# Substitutions in a nanobody against ribosomal protein S16

The surface this nanobody covered on 40S ribosomal protein S16 from Spirotrichea was mostly helical, with hydrophobic side chains set among charged ones and a little adjoining loop.

Target sequence: MESQKMVQCFGRKKNAVAVATCVKGKGIIRVNGRPLELVEPANLRIKLYEPILLVGGKQFKRVTMRIRVRGGGASNQIFAIRQAMAKALLAYYQKYEDEQSKRELKDLFLQYDRNLLVSDYRRCEPKKFGGKGARARYQKSYR

Starting nanobody: QVQLQESGGGLVQPGGSLRLSCAASGTIVSENDIGWYRQAPGKERELVASILSKGLLLYAESVEGRFTISRDNVKNTLYLQMNSLKPEDTAMYYCRDFDKRSWGQGTQVTVSS

The two are predicted to dock like this:
Amino acid sequence: MESQKMVQCFGRKKNAVAVATCVKGKGIIRVNGRPLELVEPANLRIKLYEPILLVGGKQFKRVTMRIRVRGGGASNQIFAIRQAMAKALLAYYQKYEDEQSKRELKDLFLQYDRNLLVSDYRRCEPKKFGGKGARARYQKSYR
Amino acid sequence: QVQLQESGGGLVQPGGSLRLSCAASGTIVSENDIGWYRQAPGKERELVASILSKGLLLYAESVEGRFTISRDNVKNTLYLQMNSLKPEDTAMYYCRDFDKRSWGQGTQVTVSS
Repeated sequence: MESQKMVQCFGRKKNAVAVATCVKGKGIIRVNGRPLELVEPANLRIKLYEPILLVGGKQFKRVTMRIRVRGGGASNQIFAIRQAMAKALLAYYQKYEDEQSKRELKDLFLQYDRNLLVSDYRRCEPKKFGGKGARARYQKSYR
Repeated sequence: QVQLQESGGGLVQPGGSLRLSCAASGTIVSENDIGWYRQAPGKERELVASILSKGLLLYAESVEGRFTISRDNVKNTLYLQMNSLKPEDTAMYYCRDFDKRSWGQGTQVTVSS
């Protein structure tokens, strides 16, 4: 019954791909079914928390994110997850909150890490979907 | 409103130690996510350590095992104990309350022989 507020975003680092589904919620974040606190390796866990901390932990308490990650090694997966989370939070704010708050969050993320919101261009993003049509349709949905 | 005041920086030789303090007012360090950033000249700022309101401790890989974050709830103060300091630890260190999105003014740490 609560299917109305949802966004889905992708993150990528080399062969690692993460998909974050963000809905209204109470701050639960899971990666491949596991709580964020238990994602391995532990020494890179702070990287997963950085997007959360940059926007203030209470801002993430308004959403629930479920993330699936596959491919690549553990380090690349961590970066893919980071990217997917940041994009998903911004998309959620753009769609269901106000544009000013979204702009402030985007500025925070870009000041911190320019690559957080940008795919790795050494690996062309839409290799499985040939042609330019899919990207053009994505851009047209911004209207 | 929220004020964060860092202290404890200085000049130290490689291998030395420093303890940074961040005295807070207008916010309660035990109830918020709070931590330390650093920024070297010409580089992007870096989160080096944080303590979450639930008590989870997070450390950047570059400082793990050398730095210890802690807080004193009576004094409402956040600490960063920095041991085995290296020249690459040279930076301005900032305290941040993540829930209030507040920064301190910074304290300079310089590690050189």

Nothing here was measured experimentally; all structures and binding effects were computational predictions. Numbering runs sequentially along each chain rather than following an antibody scheme. Each mutant was built from, and compared with, the best design so far, called the reference.

## Asp99Glu

The model said Asp99Glu weakened the interface. In the binder's CDR3, Asp99 had grazed target Gly56, Gly57 and Lys58, whereas Glu99 only brushed Gly57. The longer acid may have fitted this turn less well, although binder Leu58 gained contact with target Arg45.

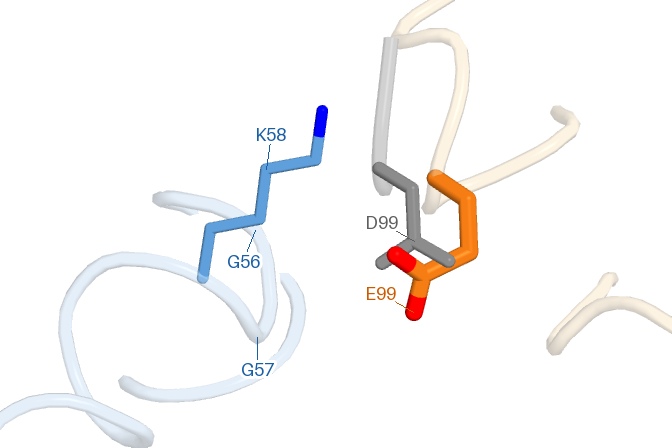
Asp99Glu beside target Gly56, Gly57 and Lys58, with the old side chain gray, the new one orange and target residues blue. Throughout, dashed lines are the polar contacts of just the one model drawn; only those that persist from model to model count as bonds in the text.

## Asn32Leu and Asp99Lys

The predicted affinity of this mutant came out far behind the reference, and it could not be placed reliably on the target. Binder Asn32, in CDR1, had made no lasting contact. A lysine at 99 might have repelled target Lys58, but neither substitution was tested alone.

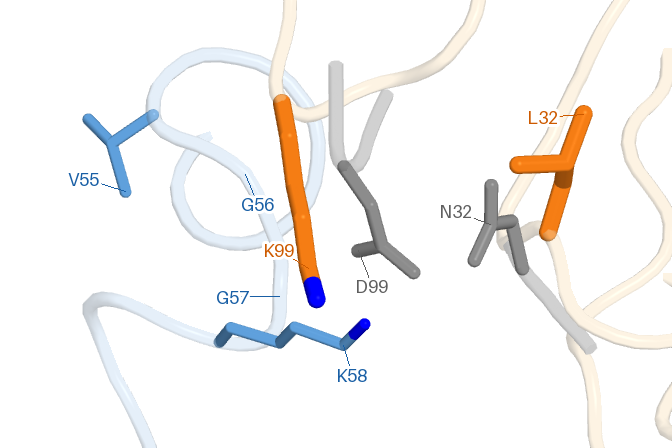
Asn32Leu and Asp99Lys laid onto the earlier pose, near target Val55, Gly56, Gly57 and Lys58.

## Leu57Arg and Phe98Ser

Leu57Arg with Phe98Ser was predicted to bind far more strongly, and became the reference. Binder position 57, in CDR2, made no steady contact either way. In CDR3, Ser98 kept the phenylalanine's contact with target Leu53 and added a hydrogen bond to its backbone.

Binder Arg96 also bonded to that backbone and rested against target Leu54, while the backbone of binder Leu47 bonded to target Tyr112. Binder Leu56 lost target Tyr49. A smaller residue at 98 plausibly let CDR3 settle closer, though Arg57 may have contributed.

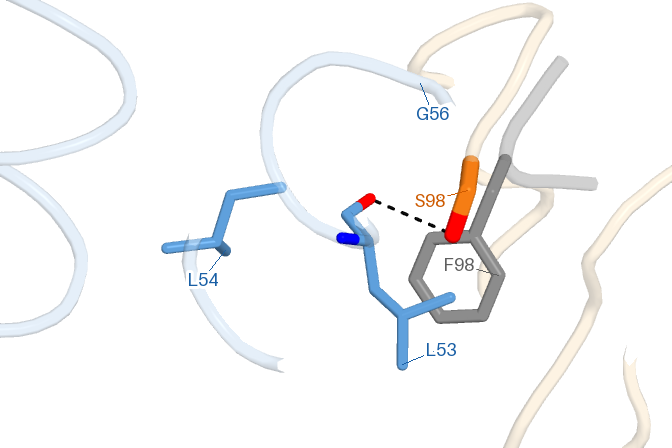
Phe98Ser beside target Leu53, Leu54 and Gly56.

## Leu58Asp

In silico, affinity fell sharply with Leu58Asp. The CDR2 leucine had lain against target Ile46 and Tyr49. Aspartate kept Ile46 and formed a salt bridge with Arg45, but lost Tyr49. Hydrogen bonds from binder Glu61 to target Asn43 and binder Asp99 to target Gly57 also disappeared. The charge pair apparently could not replace hydrophobic packing.

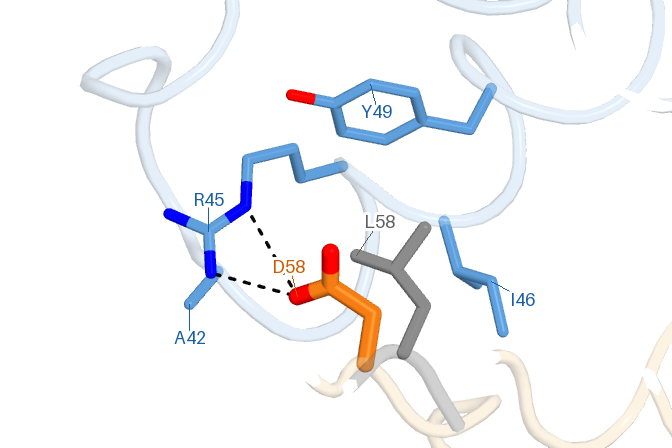
Leu58Asp among target Ala42, Arg45, Ile46 and Tyr49.

## Leu58Phe, Ser98Pro and Asp99Gly

These substitutions yielded a much looser predicted binder, with no trustworthy pose. Binder Leu58 had covered target Ile46 and Tyr49, while Ser98 and Asp99 had bonded to the backbone of target Leu53 and Gly57. Proline and glycine could also have reshaped CDR3, so the cause remained unresolved.

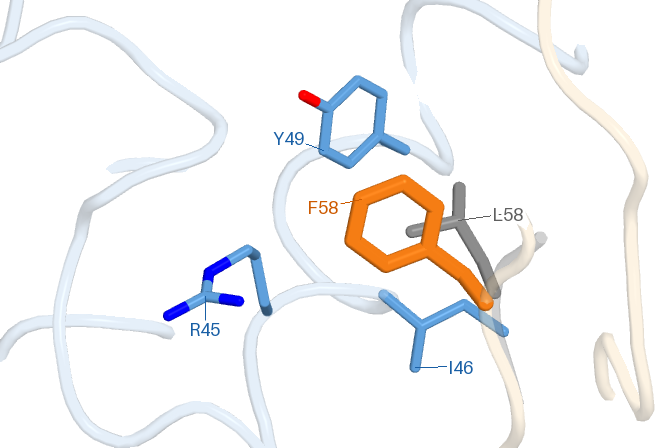
Leu58Phe laid onto the earlier pose, near target Arg45, Ile46 and Tyr49.

## Leu58Phe

Made alone, Leu58Phe was expected to compromise binding severely. The ring still touched target Ile46 and Tyr49. Binder Asn32 and Asp99 even gained hydrogen bonds to target Lys58, and binder Ser50 met target Leu53. The contacts did not explain the drop; perhaps the site suited leucine's shape better than a rigid ring.

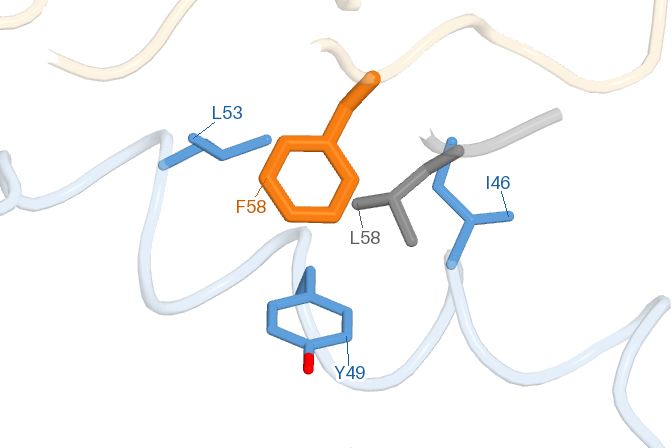
Leu58Phe beside target Ile46, Tyr49 and Leu53.

## Arg96Trp

The model said Arg96Trp greatly weakened the interface. This CDR3 position retained hydrogen bonds to the backbone of target Leu53 and Leu54, but its packing shifted from Leu54 to Leu108. Binder Arg101 lost its packing against target Val55. The bulky indole may have crowded the loop, and easing the like-charge approach of binder Glu44 to target Asp113 did not compensate.

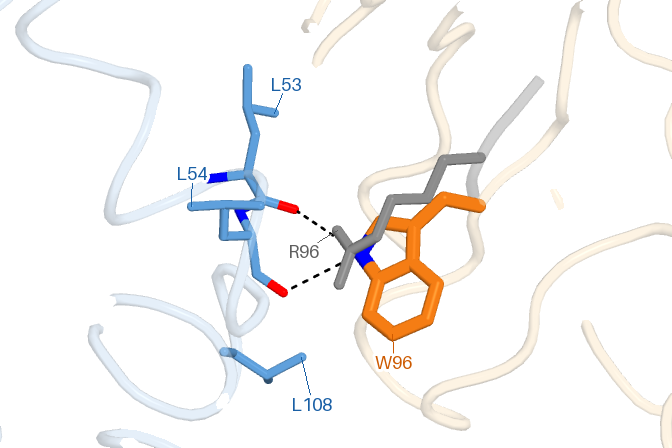
Arg96Trp beside target Leu53, Leu54 and Leu108.

## Leu52Gln

The computed affinity of Leu52Gln came out behind the reference. In CDR2, Leu52 had sat against target Tyr49, which glutamine only skimmed. A polar amide probably made a poorer partner for the ring. New contacts from binder Leu56, Leu47 and Asp99 to target Tyr49, Leu53 and Lys58, respectively, did not make up the difference.

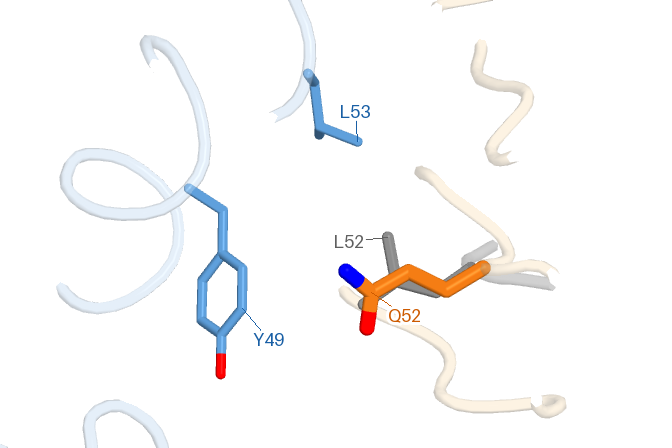
Leu52Gln beside target Tyr49 and Leu53.

## Asp33Thr, Leu58Asp and Ser98Gly

Against the reference, this mutant was predicted to be far weaker, and its placement was uncertain. Binder Asp33, in CDR1, and Ser98 had both touched target Leu53, and glycine removed the serine hydroxyl. Leu58Asp had already been costly alone, so little could be inferred about the other two.

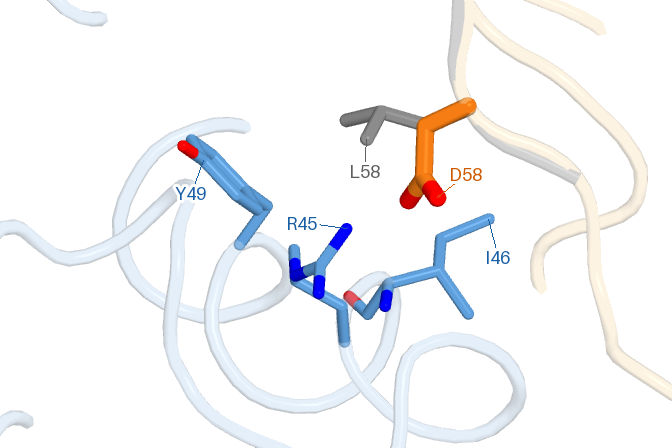
Leu58Asp laid onto the earlier pose, near target Arg45, Ile46 and Tyr49.

## Leu58Lys and Ser98Met

Modelled affinity declined steeply with Leu58Lys and Ser98Met, and no dependable pose emerged. Lysine would have brought positive charge to target Ile46 and Tyr49, close to Arg45. Methionine would have added bulk and removed the hydroxyl beside target Leu53. Either could have been responsible.

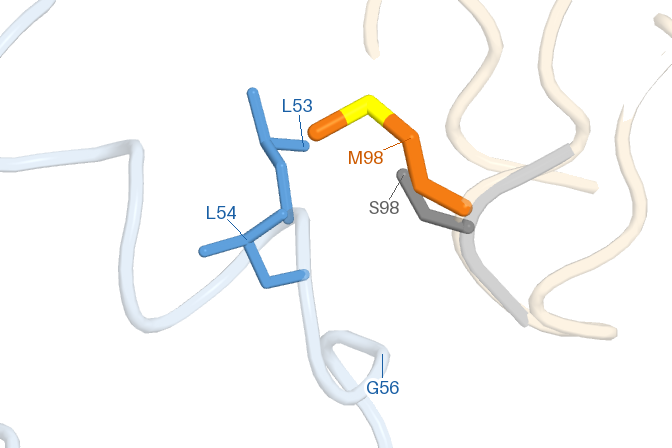
Ser98Met laid onto the earlier pose, near target Leu53, Leu54 and Gly56.

## Ser50Thr

Ser50Thr yielded a predicted binder about equivalent to the reference, and was not kept. In CDR2, threonine's extra methyl turned a glancing touch on target Leu53 into packing, and binder Asp99 gained a bond to the backbone of target Lys58. The position seemed to tolerate the methyl without benefiting.

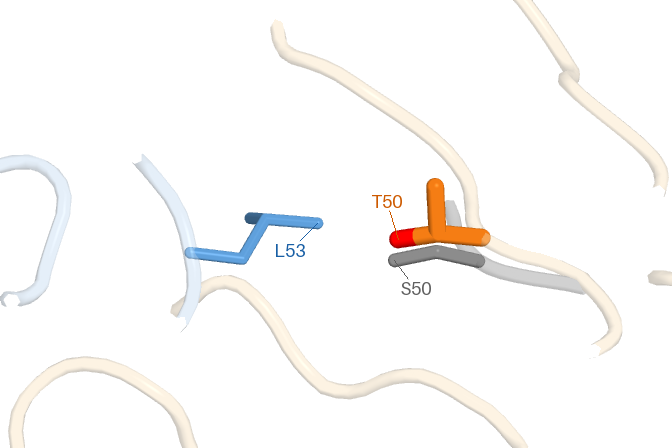
Ser50Thr beside target Leu53.

## Tyr59His and Ser98Tyr

This pair was expected to impair binding badly, and left the pose undetermined. Binder Tyr59, in CDR2, had only grazed target Asn43 and Ile46, whereas Ser98 had bonded to the backbone of target Leu53. Crowding by Tyr98 was plausible, but the histidine could not be excluded.

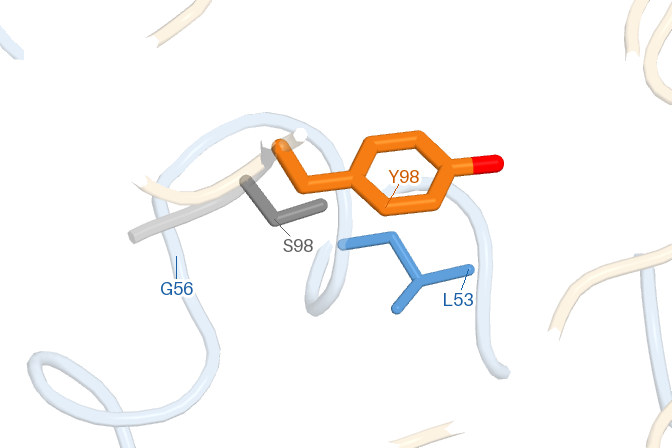
Ser98Tyr laid onto the earlier pose, near target Leu53 and Gly56.

## Ile34Met

The model said Ile34Met strengthened the interface, making this the new reference. Neither side chain at this CDR1 position made steady target contact. Binder Leu56 regained target Tyr49, while binder Leu47 lost target Glu50. The effect was presumably indirect, perhaps through packing inside the nanobody.

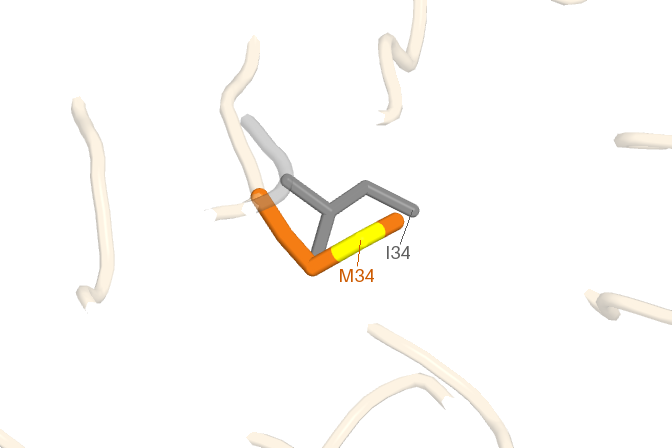
Ile34Met, with no target residue close enough to draw.

## Lys54Ser, Ser98Phe and Lys100Arg

This mutant's predicted affinity came out far behind the reference. Ser54, in CDR2, gave up the lysine's salt bridge with target Glu37, while CDR3 position 100 made no steady contact either way. Phe98 lay against target Leu53 and Leu54, but both it and binder Arg96 lacked the earlier bonds to the Leu53 backbone.

Binder Tyr37 and Leu47 traded target Tyr112 for Glu50, and binder Leu52 reached target Leu53. This partly reversed the changes seen when Ser98 arrived, suggesting the phenylalanine was involved without isolating it.

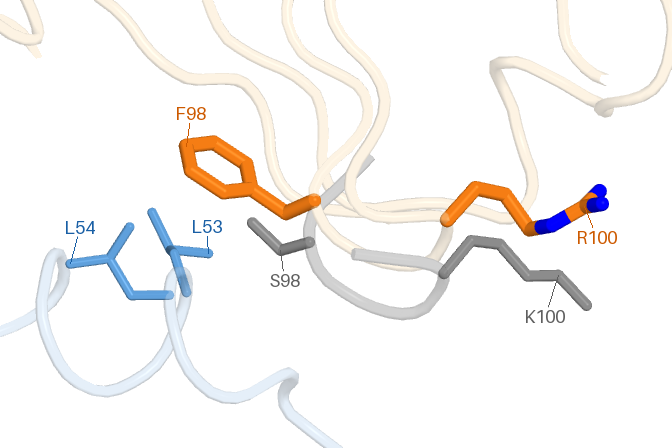
Ser98Phe and Lys100Arg, with target Leu53 and Leu54.

## Asp33Asn, Lys54Thr and Asp99Glu

Together, these were predicted to bind more strongly and became the reference. Binder Asn33 kept the contact with target Leu53 while shedding a charge. Thr54 lost the salt bridge to target Glu37, which was evidently dispensable here. Binder Asp99 had bonded to the backbone of target Gly57 and touched Lys58; Glu99 bonded to both backbones and rested against Gly56.

Asp99Glu had been unfavorable in the starting design. Either its surroundings now suited it, or the other substitutions carried the gain.

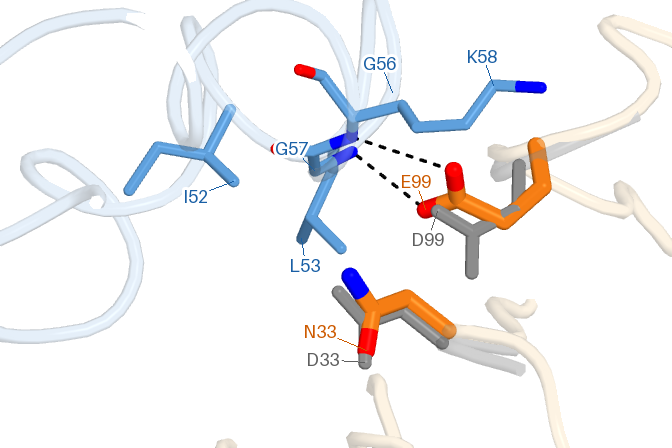
Asp99Glu and Asp33Asn near target Ile52, Leu53, Gly56, Gly57 and Lys58.

## Arg101Phe

In silico, affinity dropped sharply with Arg101Phe. The CDR3 arginine had bonded to the backbone of target Val55, formed a salt bridge with Glu104 and lain against Leu108. Phenylalanine touched Val55 and Leu108 but could make neither polar interaction, which probably explained the loss.

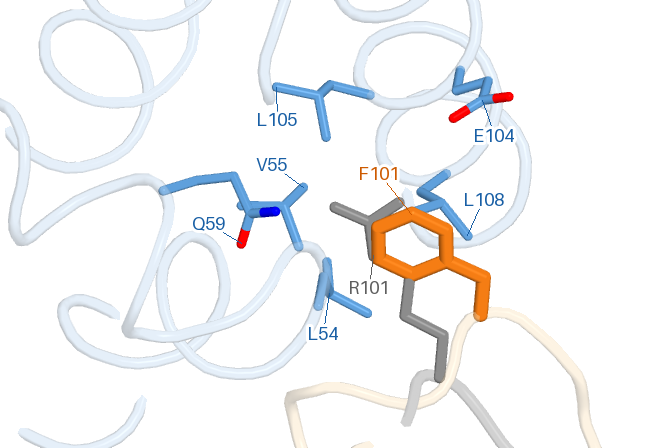
Arg101Phe among target Leu54, Val55, Gln59, Glu104, Leu105 and Leu108.

## The final design and what the target wanted

The best design carried Asp33Asn, Ile34Met, Lys54Thr, Leu57Arg, Phe98Ser and Asp99Glu. It was predicted to bind far better than the start, with a confidently modelled interface.

Final sequence: QVQLQESGGGLVQPGGSLRLSCAASGTIVSENNMGWYRQAPGKERELVASILSTGLRLYAESVEGRFTISRDNVKNTLYLQMNSLKPEDTAMYYCRDSEKRSWGQGTQVTVSS

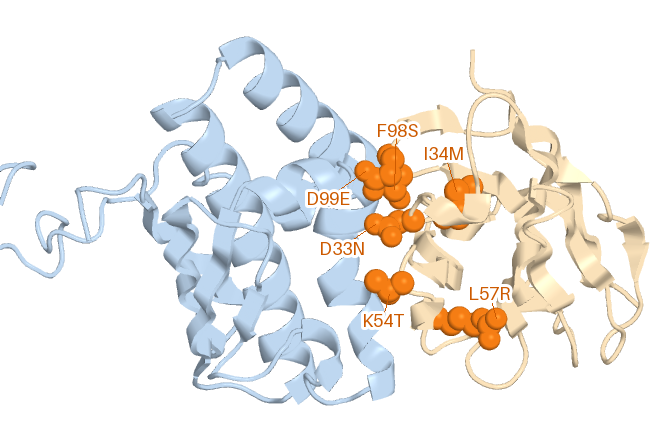
The final complex, with the target pale blue, the binder pale orange and side chains that differ from the start as orange spheres.

The predictions favored leucines at binder positions 52 and 58, covering target Tyr49 and, from 58, Ile46. They also favored polar CDR3 side chains along the target backbone from Leu53 to Lys58: arginine at 96, serine at 98, an acid at 99 and arginine at 101, which also paired with target Glu104. The evidence for Ser98 and Glu99 came only from combined substitutions.

Methionine was preferred at binder position 34, away from the target. Binder Asn33, Tyr37, Leu47 and Glu61 completed the interface, although their individual contributions were untested.

The predictions argued against aspartate or phenylalanine at 58, glutamine at 52, the aromatic replacements tried at 96 and 101 and, less certainly, bulk at 98. An added salt bridge or extra contacts did not by themselves improve predicted binding.